# Substitutions in a nanobody against bacterial arsenate reductase

The target is bacterial arsenate reductase (glutaredoxin): MQDIQIWHNQNCSKSQDAMALLDMKDIKAKVRNYLEDSPTKAELKDVLKKLNIKAKELIRDNEELYVTLDLENENDEEKLIDIMVQNPILIQRPIIIKGQKAVIARPIENLKELLNEF

The starting nanobody, numbered sequentially along its chain, is: QVQLVESGGGLVQAGGSLRLSCAASGLTSSIVGMAWFRRAPGKEREFVAAITFNLGLTYYADSVKGRFTISRDHAKNTVSLQMNSLRPEDTAVYYCAAVSARGFSGPSDASGYDYWGQGTRVTVSA

The two are predicted to dock like this:
């Protein structure tokens, strides 16, 4: 079976929904508690490639830091990645990684589509 | 198919406790999780709690966190809801629901649950 990893926040309802779906489908996933075990710059670049999005699209714009750091007006891809490395709370969750593909399970249908490609 | 039978409802004073039970029977081998929903008079059905059958992951509505506990009898397809520190706003008909993996969309999404019980009434007096 292909390795599946989830970047998980246990206090996030969408992240909890993804965990429940994986469990109910009997899919064993490696759980990354990314707020405690922060991603490296290389890992974040890899996940952005698998998601096929730009760094700003991965940033949670409802965080206080988004306004404090004026991220709406920051367009330097490398700077945005560095900011997420330094402040993992800014990284949108949950992220589910399967091989060379990844999704953000918002909505949960993104995860269902990823899993149905089995 | 699957039949779900709730029990344990009744009248209780605020601050009291009740324990609801839900027994699943019939073709139960495909059931991978169970949940409680409730409907207060004049309101839509709302999620209360859920439990998955593989890892036993539990989920709660914010309004009941810390007061209610869902659990599963390991030997049976039976789940219970321990309701402590009850409040008048907990007054509702409580429904047990069960899910196979096919329809599941998340623990709080009622539309994903395949089987439903008839409900048991809980009344919490002031």
């Amino acid at each position: 079976m292909q390795d599946i990893q989830i970047w998980h926040n246990q206090n996030c309802s969408k992240s909890q929904d993804a965990m429940a779906l994986l469990d109910m489908k009997d899919i064993k996933a490696k759980v990354r508690n990314y707020l405690e075990d922060s991603p490296t710059k290389a890992e974040l670049k890899d996940v952005l490639k698998k998601l096929n999005i730009k760094a700003k699209e991965l940033i949670r714009d409802n965080e206080e830091l988004y306004v404090t750091l004026d991220l709406e007006n920051e367009n330097d891809e490398e700077k945005l990645i560095d900011i997420m490395v330094q402040n993992p709370i800014l990284i949108q969750r949950p992220i589910i990684i399967k091989g060379q593909k990844a999704v953000i399970a918002r909505p949960i249908e993104n995860l269902k589509e990823l899993l149905n490609e089995f | 198919q699957v039949q779900l039978v709730e029990s344990g409802g009744g009248l209780v004073q605020a601050g009291g406790s009740l324990r609801l039970s839900c027994a699943a029977s019939g073709l139960t081998s495909s059931i991978v999780g169970m949940a409680w929903f409730r409907r207060a008079p004049g309101k839509e059905r709302e999620f209360v709690a859920a439990i998955t059958f593989n890892l036993g992951l539990t989920y709660y509505a914010d309004s009941v966190k810390g007061r209610f506990t869902i659990s599963r009898d390991h030997a049976k397809n039976t789940v219970s809801l321990q309701m402590n520190s009850l409040r008048p706003e907990d007054t509702a008909v409580y429904y047990c629901a069960a899910v196979s993996a096919r329809g599941f969309s998340g623990p709080s999404d009622a539309s994903g649950y395949d089987y439903w019980g008839q409900g048991t009434r809980v009344t919490v007096s002031a």

Every structure here is a prediction, and every binding outcome is inferred from those models rather than measured.

## Step 1: F104Q

Phe104 in the nanobody's CDR3 becomes glutamine. The starting design has no reliable placement on the target, so the ring has no assignable contacts. Computed binding goes down, and the start remains the baseline. The variant is also unplaced, leaving no contacts to explain the drop.

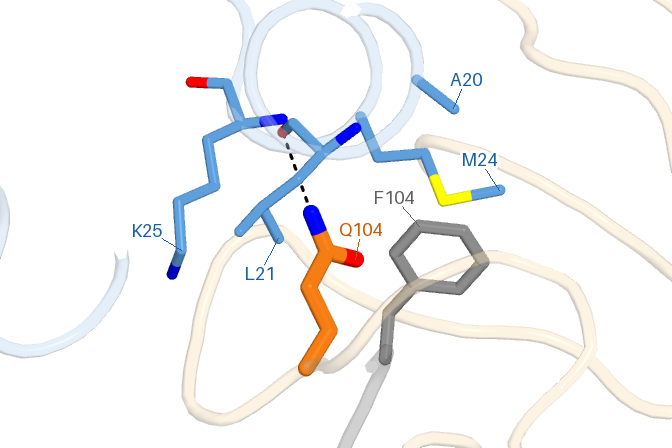
F104Q, with the old side chain in gray, the new one in orange, and target Ala20, Leu21, Met24 and Lys25 in blue. The close-ups each come from a single predicted structure, whose polar contacts are dashed; the text counts only contacts that most of the models share.

## Step 2: V32S

In CDR1, Val32, likewise without defined partners, becomes serine. Computed binding goes up sharply, and V32S enters the baseline. The nanobody now settles into a definite pose, with Ser32 against target Met24. Removing valine's branched bulk may let the loop approach the helix carrying that methionine.

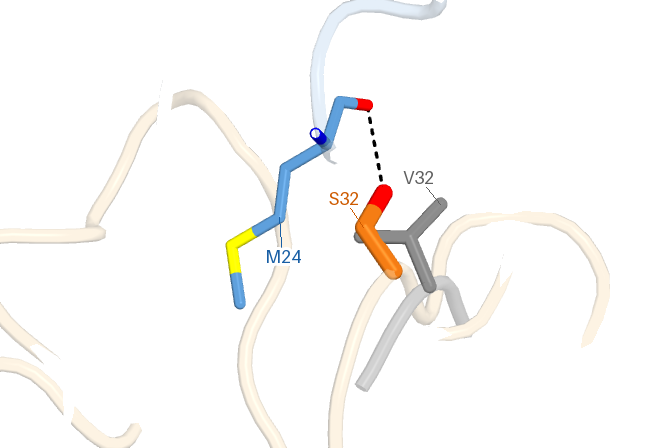
V32S beside target Met24.

## Step 3: S105G

Ser105 in CDR3, which only grazes target Asp17, Ile108 and Lys112, is trimmed to glycine. Computed binding goes down steeply, so the serine stays. The model no longer places the nanobody reliably. Such light contacts hardly explain this, and I suspect glycine makes the loop too flexible.

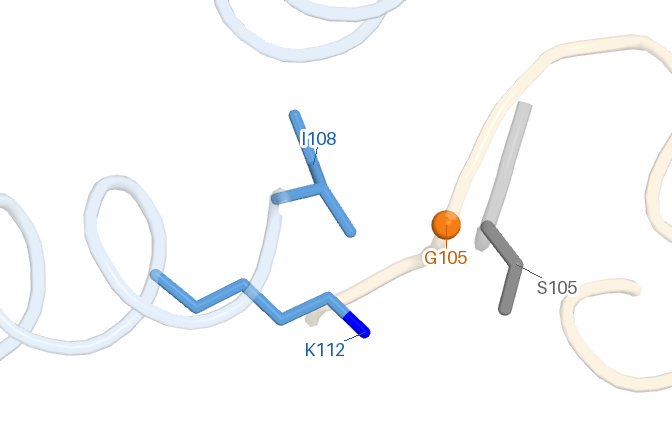
S105G with target Ile108 and Lys112.

## Step 4: T52R

Arginine replaces Thr52, a CDR2 residue that rests on target Ala20 and Met24 and hydrogen-bonds to Asp23. Computed binding goes down a long way, and the baseline keeps threonine. No dependable pose remains. Arginine could in principle pair with Asp23, but it is probably too long for a position so close to the helix.

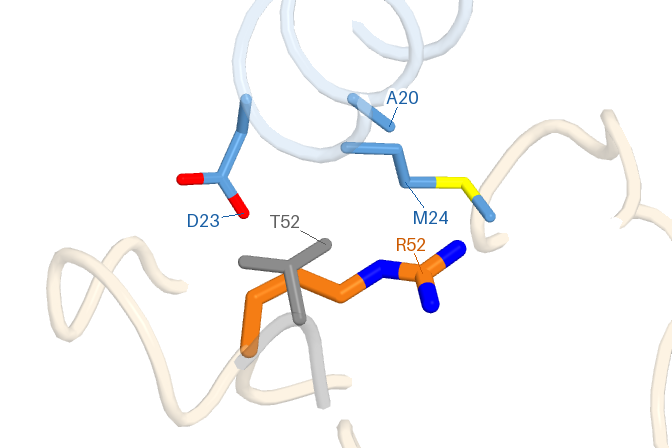
T52R with target Ala20, Asp23 and Met24.

## Step 5: G33K

Gly33 in CDR1, in marginal contact with target Met24, becomes lysine. Computed binding goes down heavily, and the substitution is dropped. The docking becomes uncertain, perhaps because there is little room for a side chain here.

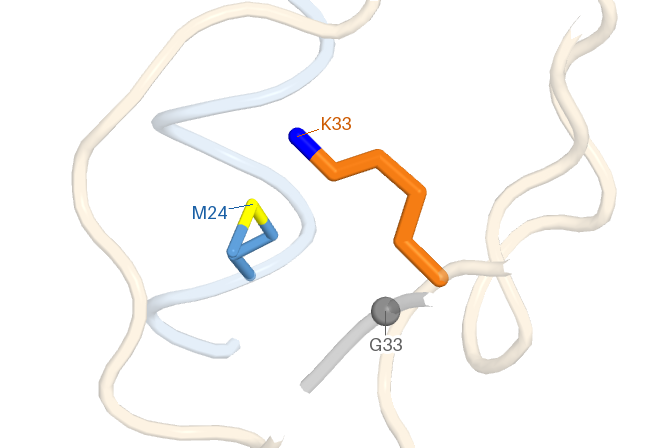
G33K near target Met24.

## Step 6: N54R

Asn54 in CDR2 lies against target Asp23 and Asp26 and hydrogen-bonds to the Asp23 backbone. With arginine in its place, computed binding goes down, so Asn54 stays.

Arg54 forms salt bridges with both aspartates and bonds to the backbone of target Ile27, but gives up the bond to the Asp23 backbone. Exposed salt bridges often gain little over contact with water, and these may not repay the loss of a short, well-placed amide.

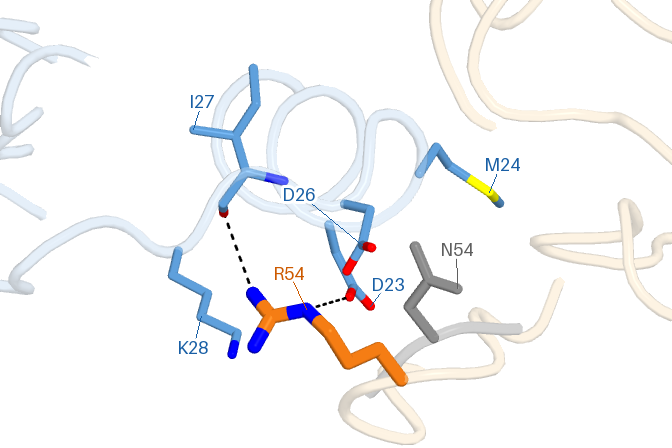
N54R among target Asp23, Asp26 and Ile27.

## Step 7: G33Y/G106A

Two glycines change together: Gly33 in CDR1, which brushes target Met24, becomes tyrosine, and Gly106 in CDR3, which brushes Asp17, becomes alanine. Computed binding goes down sharply, and neither is kept. The complex loses its defined arrangement. Either side chain could crowd the interface or distort its loop, and this step cannot separate them.

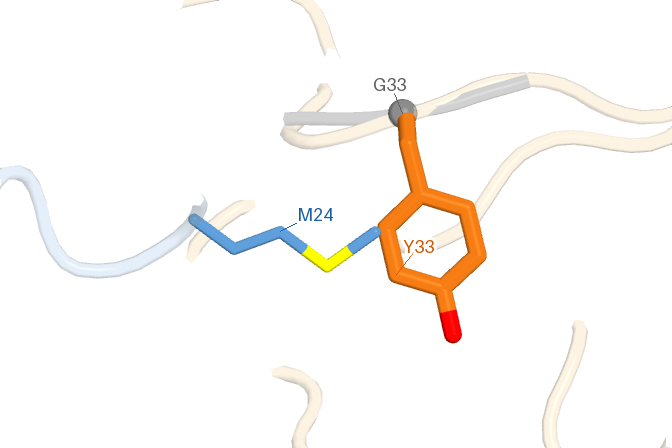
G33Y and target Met24, with the variant laid onto the earlier design's pose.

## Step 8: L55R/G103S

Leu55 in CDR2, which touches target Asp23 and bonds to it through its own backbone, becomes arginine. Gly103 in CDR3, with no consistent partner, becomes serine. Computed binding goes up, and both join the baseline.

Arg55 keeps leucine's interactions, adds a salt bridge to Asp23, leans on target Lys28 and hydrogen-bonds to the Ile27 backbone. Nanobody Thr52 and Asn54 also engage Asp23 more fully, while Ser103 just reaches target Lys112. A tighter network around Asp23 is a plausible reason, though neither substitution is tested alone.

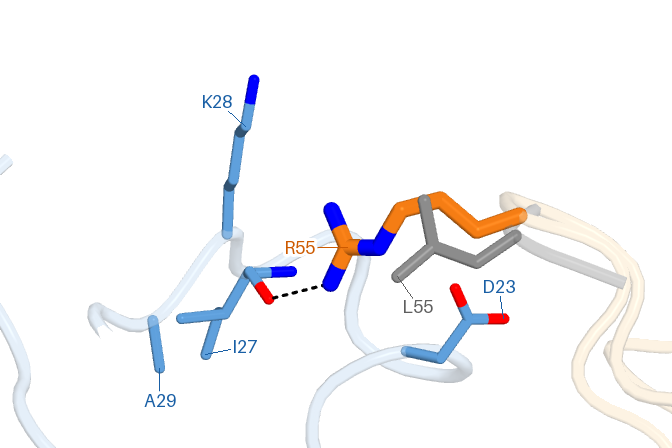
L55R with target Asp23, Ile27, Lys28 and Ala29.

## Step 9: N54E

Glutamate replaces Asn54, which touches target Asp23 and Asp26 and now bonds to Asp23 through both its side chain and its backbone. Computed binding goes down by a wide margin, and the baseline stands.

Glu54 still touches both aspartates, but loses those hydrogen bonds and puts negative charge beside Asp26. The bonds from nanobody Arg55 to target Ile27 and from nanobody Arg102 to target Lys112 also disappear. Repulsion probably contributes, but since arginine also did worse here, the neutral amide itself seems to matter.

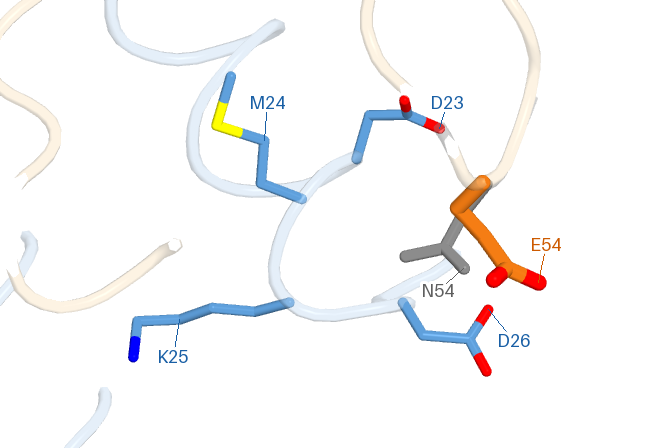
N54E with target Asp23, Met24, Lys25 and Asp26.

## Step 10: L57Y/F104Y

Leu57 in CDR2 and Phe104 in CDR3 both become tyrosine. The leucine contacts target Asp23, while the phenylalanine covers Ala20, Leu21 and Met24 and bonds through its backbone to Lys112. Computed binding goes down strongly, and the pair is discarded.

Tyr104 retains those contacts and Tyr57 adds target Met19, yet the nanobody again loses the bonds from Arg55 to target Ile27 and from Arg102 to target Lys112. A hydroxyl on a nonpolar patch may be costly, or the larger residue at 57 may shift the loops; either could be responsible.

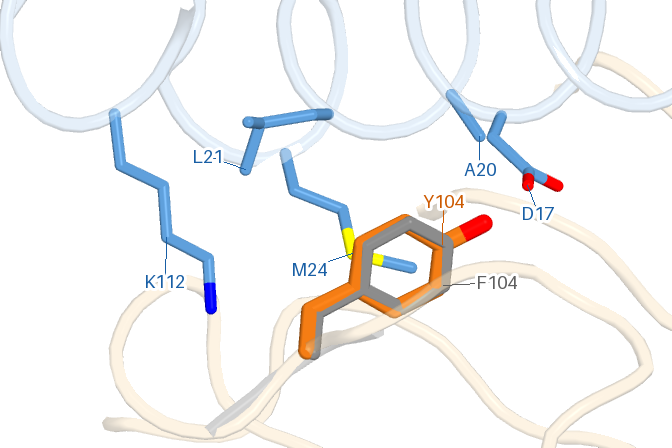
F104Y with target Ala20, Leu21, Met24 and Lys112.

## Step 11: S32Y

Ser32, sitting against target Met24, becomes tyrosine. Computed binding goes far down, so serine is retained. As with valine here, no convincing pose emerges, which suggests that this CDR1 position needs a very small side chain.

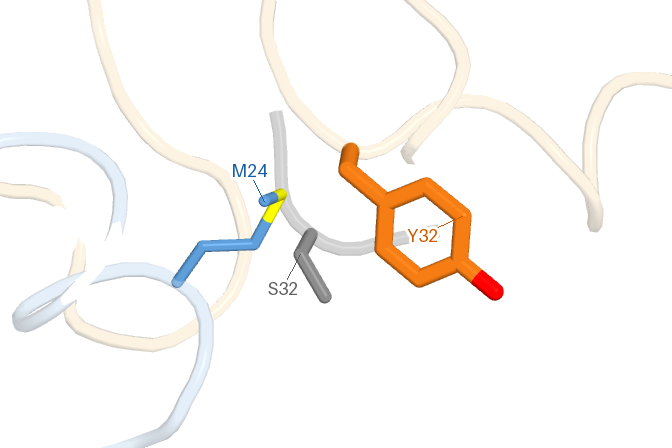
S32Y beside target Met24.

## Step 12: F104R

Arginine replaces Phe104, whose ring lies across target Ala20, Leu21 and Met24. Computed binding goes down drastically, and the baseline is unchanged. The nanobody's position becomes ill-defined. A charged, flexible side chain is presumably a poor match for this hydrophobic face of the helix.

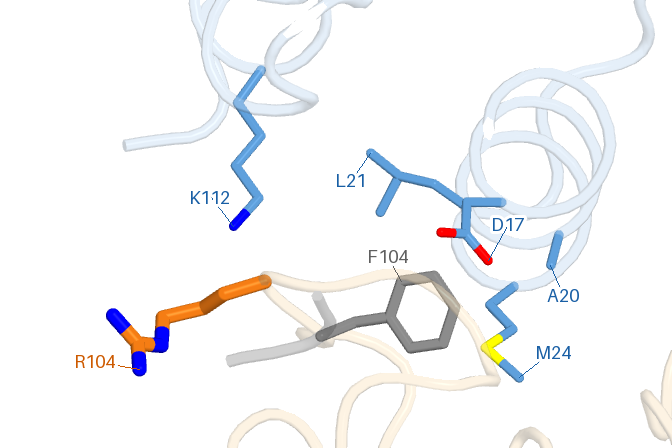
F104R with target Asp17, Ala20, Leu21 and Met24.

## Step 13: P107Y

Pro107 in CDR3, which rests on target Asp17, becomes tyrosine. Computed binding goes up, and P107Y is carried forward.

Tyr107 lies against target Gln16 and Asp17, and its backbone hydrogen-bonds to Asp17, which nanobody Phe104 now also touches. Proline has no backbone NH to donate, so the gain may come from freeing that group as well as from the ring's broader surface.

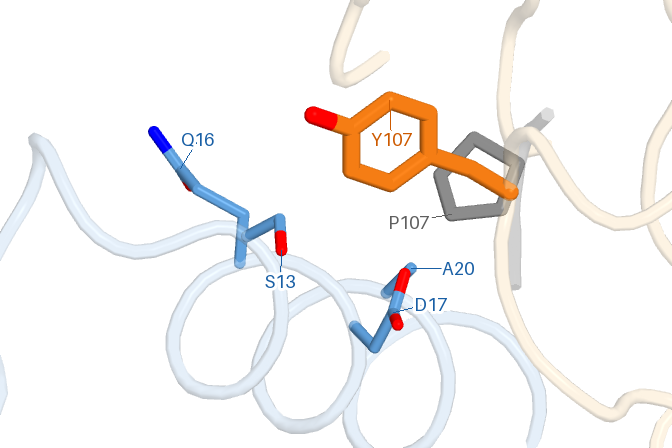
P107Y with target Ser13, Gln16, Asp17 and Ala20.

## Step 14: G33Y

Gly33, still only skimming target Met24, becomes tyrosine, this time alone. Computed binding goes down steeply, and glycine stays.

Tyr33 contacts target Ala20 and Met24, and nanobody Tyr107 reaches target Ser13, but nanobody Val99 loses its hold on Met24. The ring seems to win its place by displacing existing packing, consistent with a cramped site.

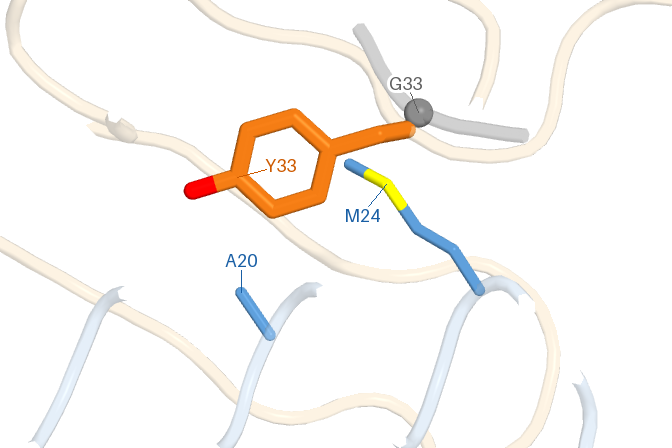
G33Y with target Ala20 and Met24.

## Step 15: T52S

Thr52 contacts target Ala20, Asp23 and Met24 and hydrogen-bonds to Asp23; serine removes its methyl group. Computed binding is essentially unchanged, and the baseline keeps threonine.

Ser52 preserves the hydrogen bond and the contacts with Asp23 and Met24. Target Ala20 loses touch with nanobody residues 52 and 59 but gains Tyr107. The small size and hydroxyl appear to matter more than the methyl.

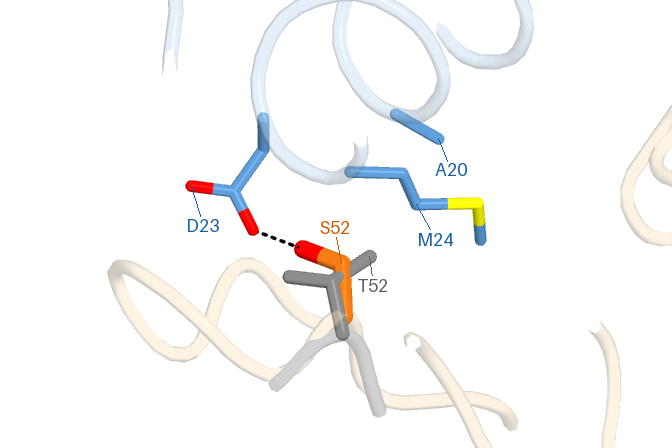
T52S with target Ala20, Asp23 and Met24.

## Step 16: F104G

Phe104, now spanning target Asp17, Ala20, Leu21 and Met24, is cut back to glycine. Computed binding goes down greatly, so the ring is kept. The variant finds no trustworthy pose. Glycine could still offer the backbone bond to target Lys112, so the ring's packing probably anchors this loop.

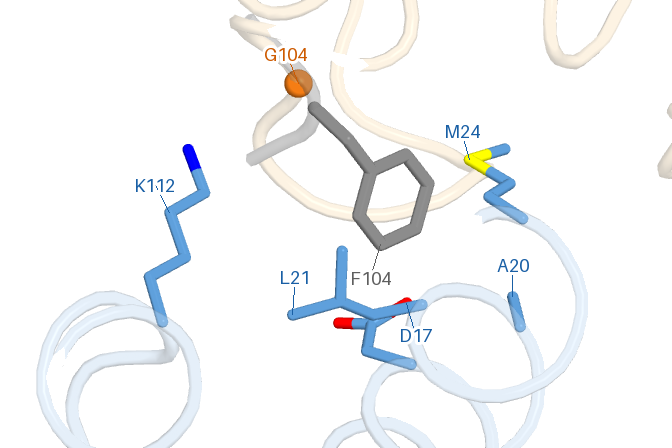
F104G laid onto the earlier design's pose, with target Asp17, Ala20, Leu21, Met24 and Lys112.

## Step 17: T52Y/S100L

Thr52, bonded to target Asp23 and touching Ala20 and Met24, becomes tyrosine, while Ser100 in CDR3, at the fringe of Met24, becomes leucine. Computed binding goes down sharply, and neither is adopted.

Tyr52 keeps Ala20 and Met24 but loses Asp23, and Leu100 finds no lasting partner. Nanobody Val99 comes off Met24, although Phe104 gains target Ile108. Crowding at 52 would fit the arginine and serine results, but Leu100 may share the blame.

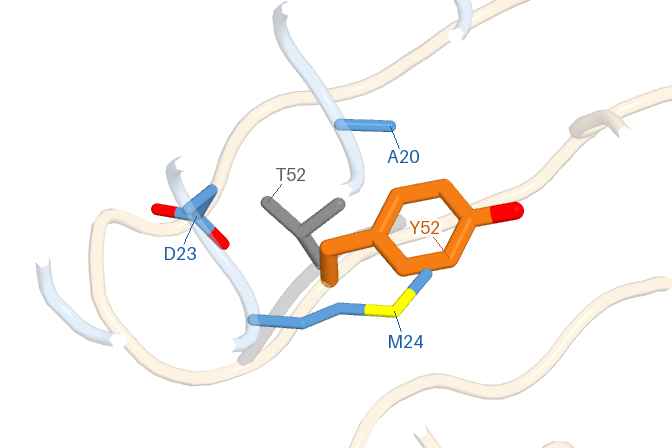
T52Y with target Ala20, Asp23 and Met24.

## The resulting design: V32S/L55R/G103S/P107Y

The best design, with computed binding far above the start and a confidently predicted interface, is: QVQLVESGGGLVQAGGSLRLSCAASGLTSSISGMAWFRRAPGKEREFVAAITFNRGLTYYADSVKGRFTISRDHAKNTVSLQMNSLRPEDTAVYYCAAVSARSFSGYSDASGYDYWGQGTRVTVSA

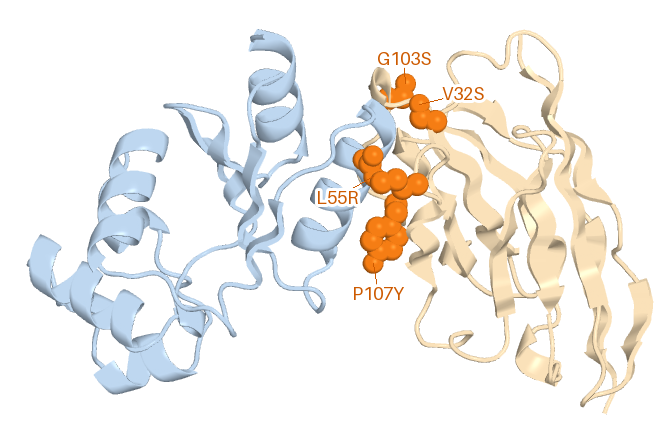
The whole complex, with the target in pale blue, the nanobody in pale orange and the side chains that differ from the start as orange spheres.

## What this target wants from a binder

The predictions favor a binder that covers the target helix around Ala20, Leu21 and Met24 and hydrogen-bonds to the flanking aspartates. Nanobody Phe104 supplies a nonpolar ring for that patch, while Ser32, Val99 and Ala101 close around Met24.

At target Asp23, the models prefer a small hydroxyl side chain at nanobody position 52 and a neutral amide at 54, with Leu57 alongside. Arg55 adds a salt bridge, though its predicted benefit is seen only together with Ser103. Further along the helix, Tyr59 and Tyr107 cover target Gln16, and the Tyr107 backbone bonds to Asp17. The backbones of nanobody Arg102 and Phe104 hold target Lys112.

The predictions argue against bulk at nanobody positions 32, 33 and 52, either charge at 54, glycine at 105, and removing the ring at 104. They also give little reason to chase new contacts that displace the existing hydrogen bonds to target Asp23 or the packing around Met24.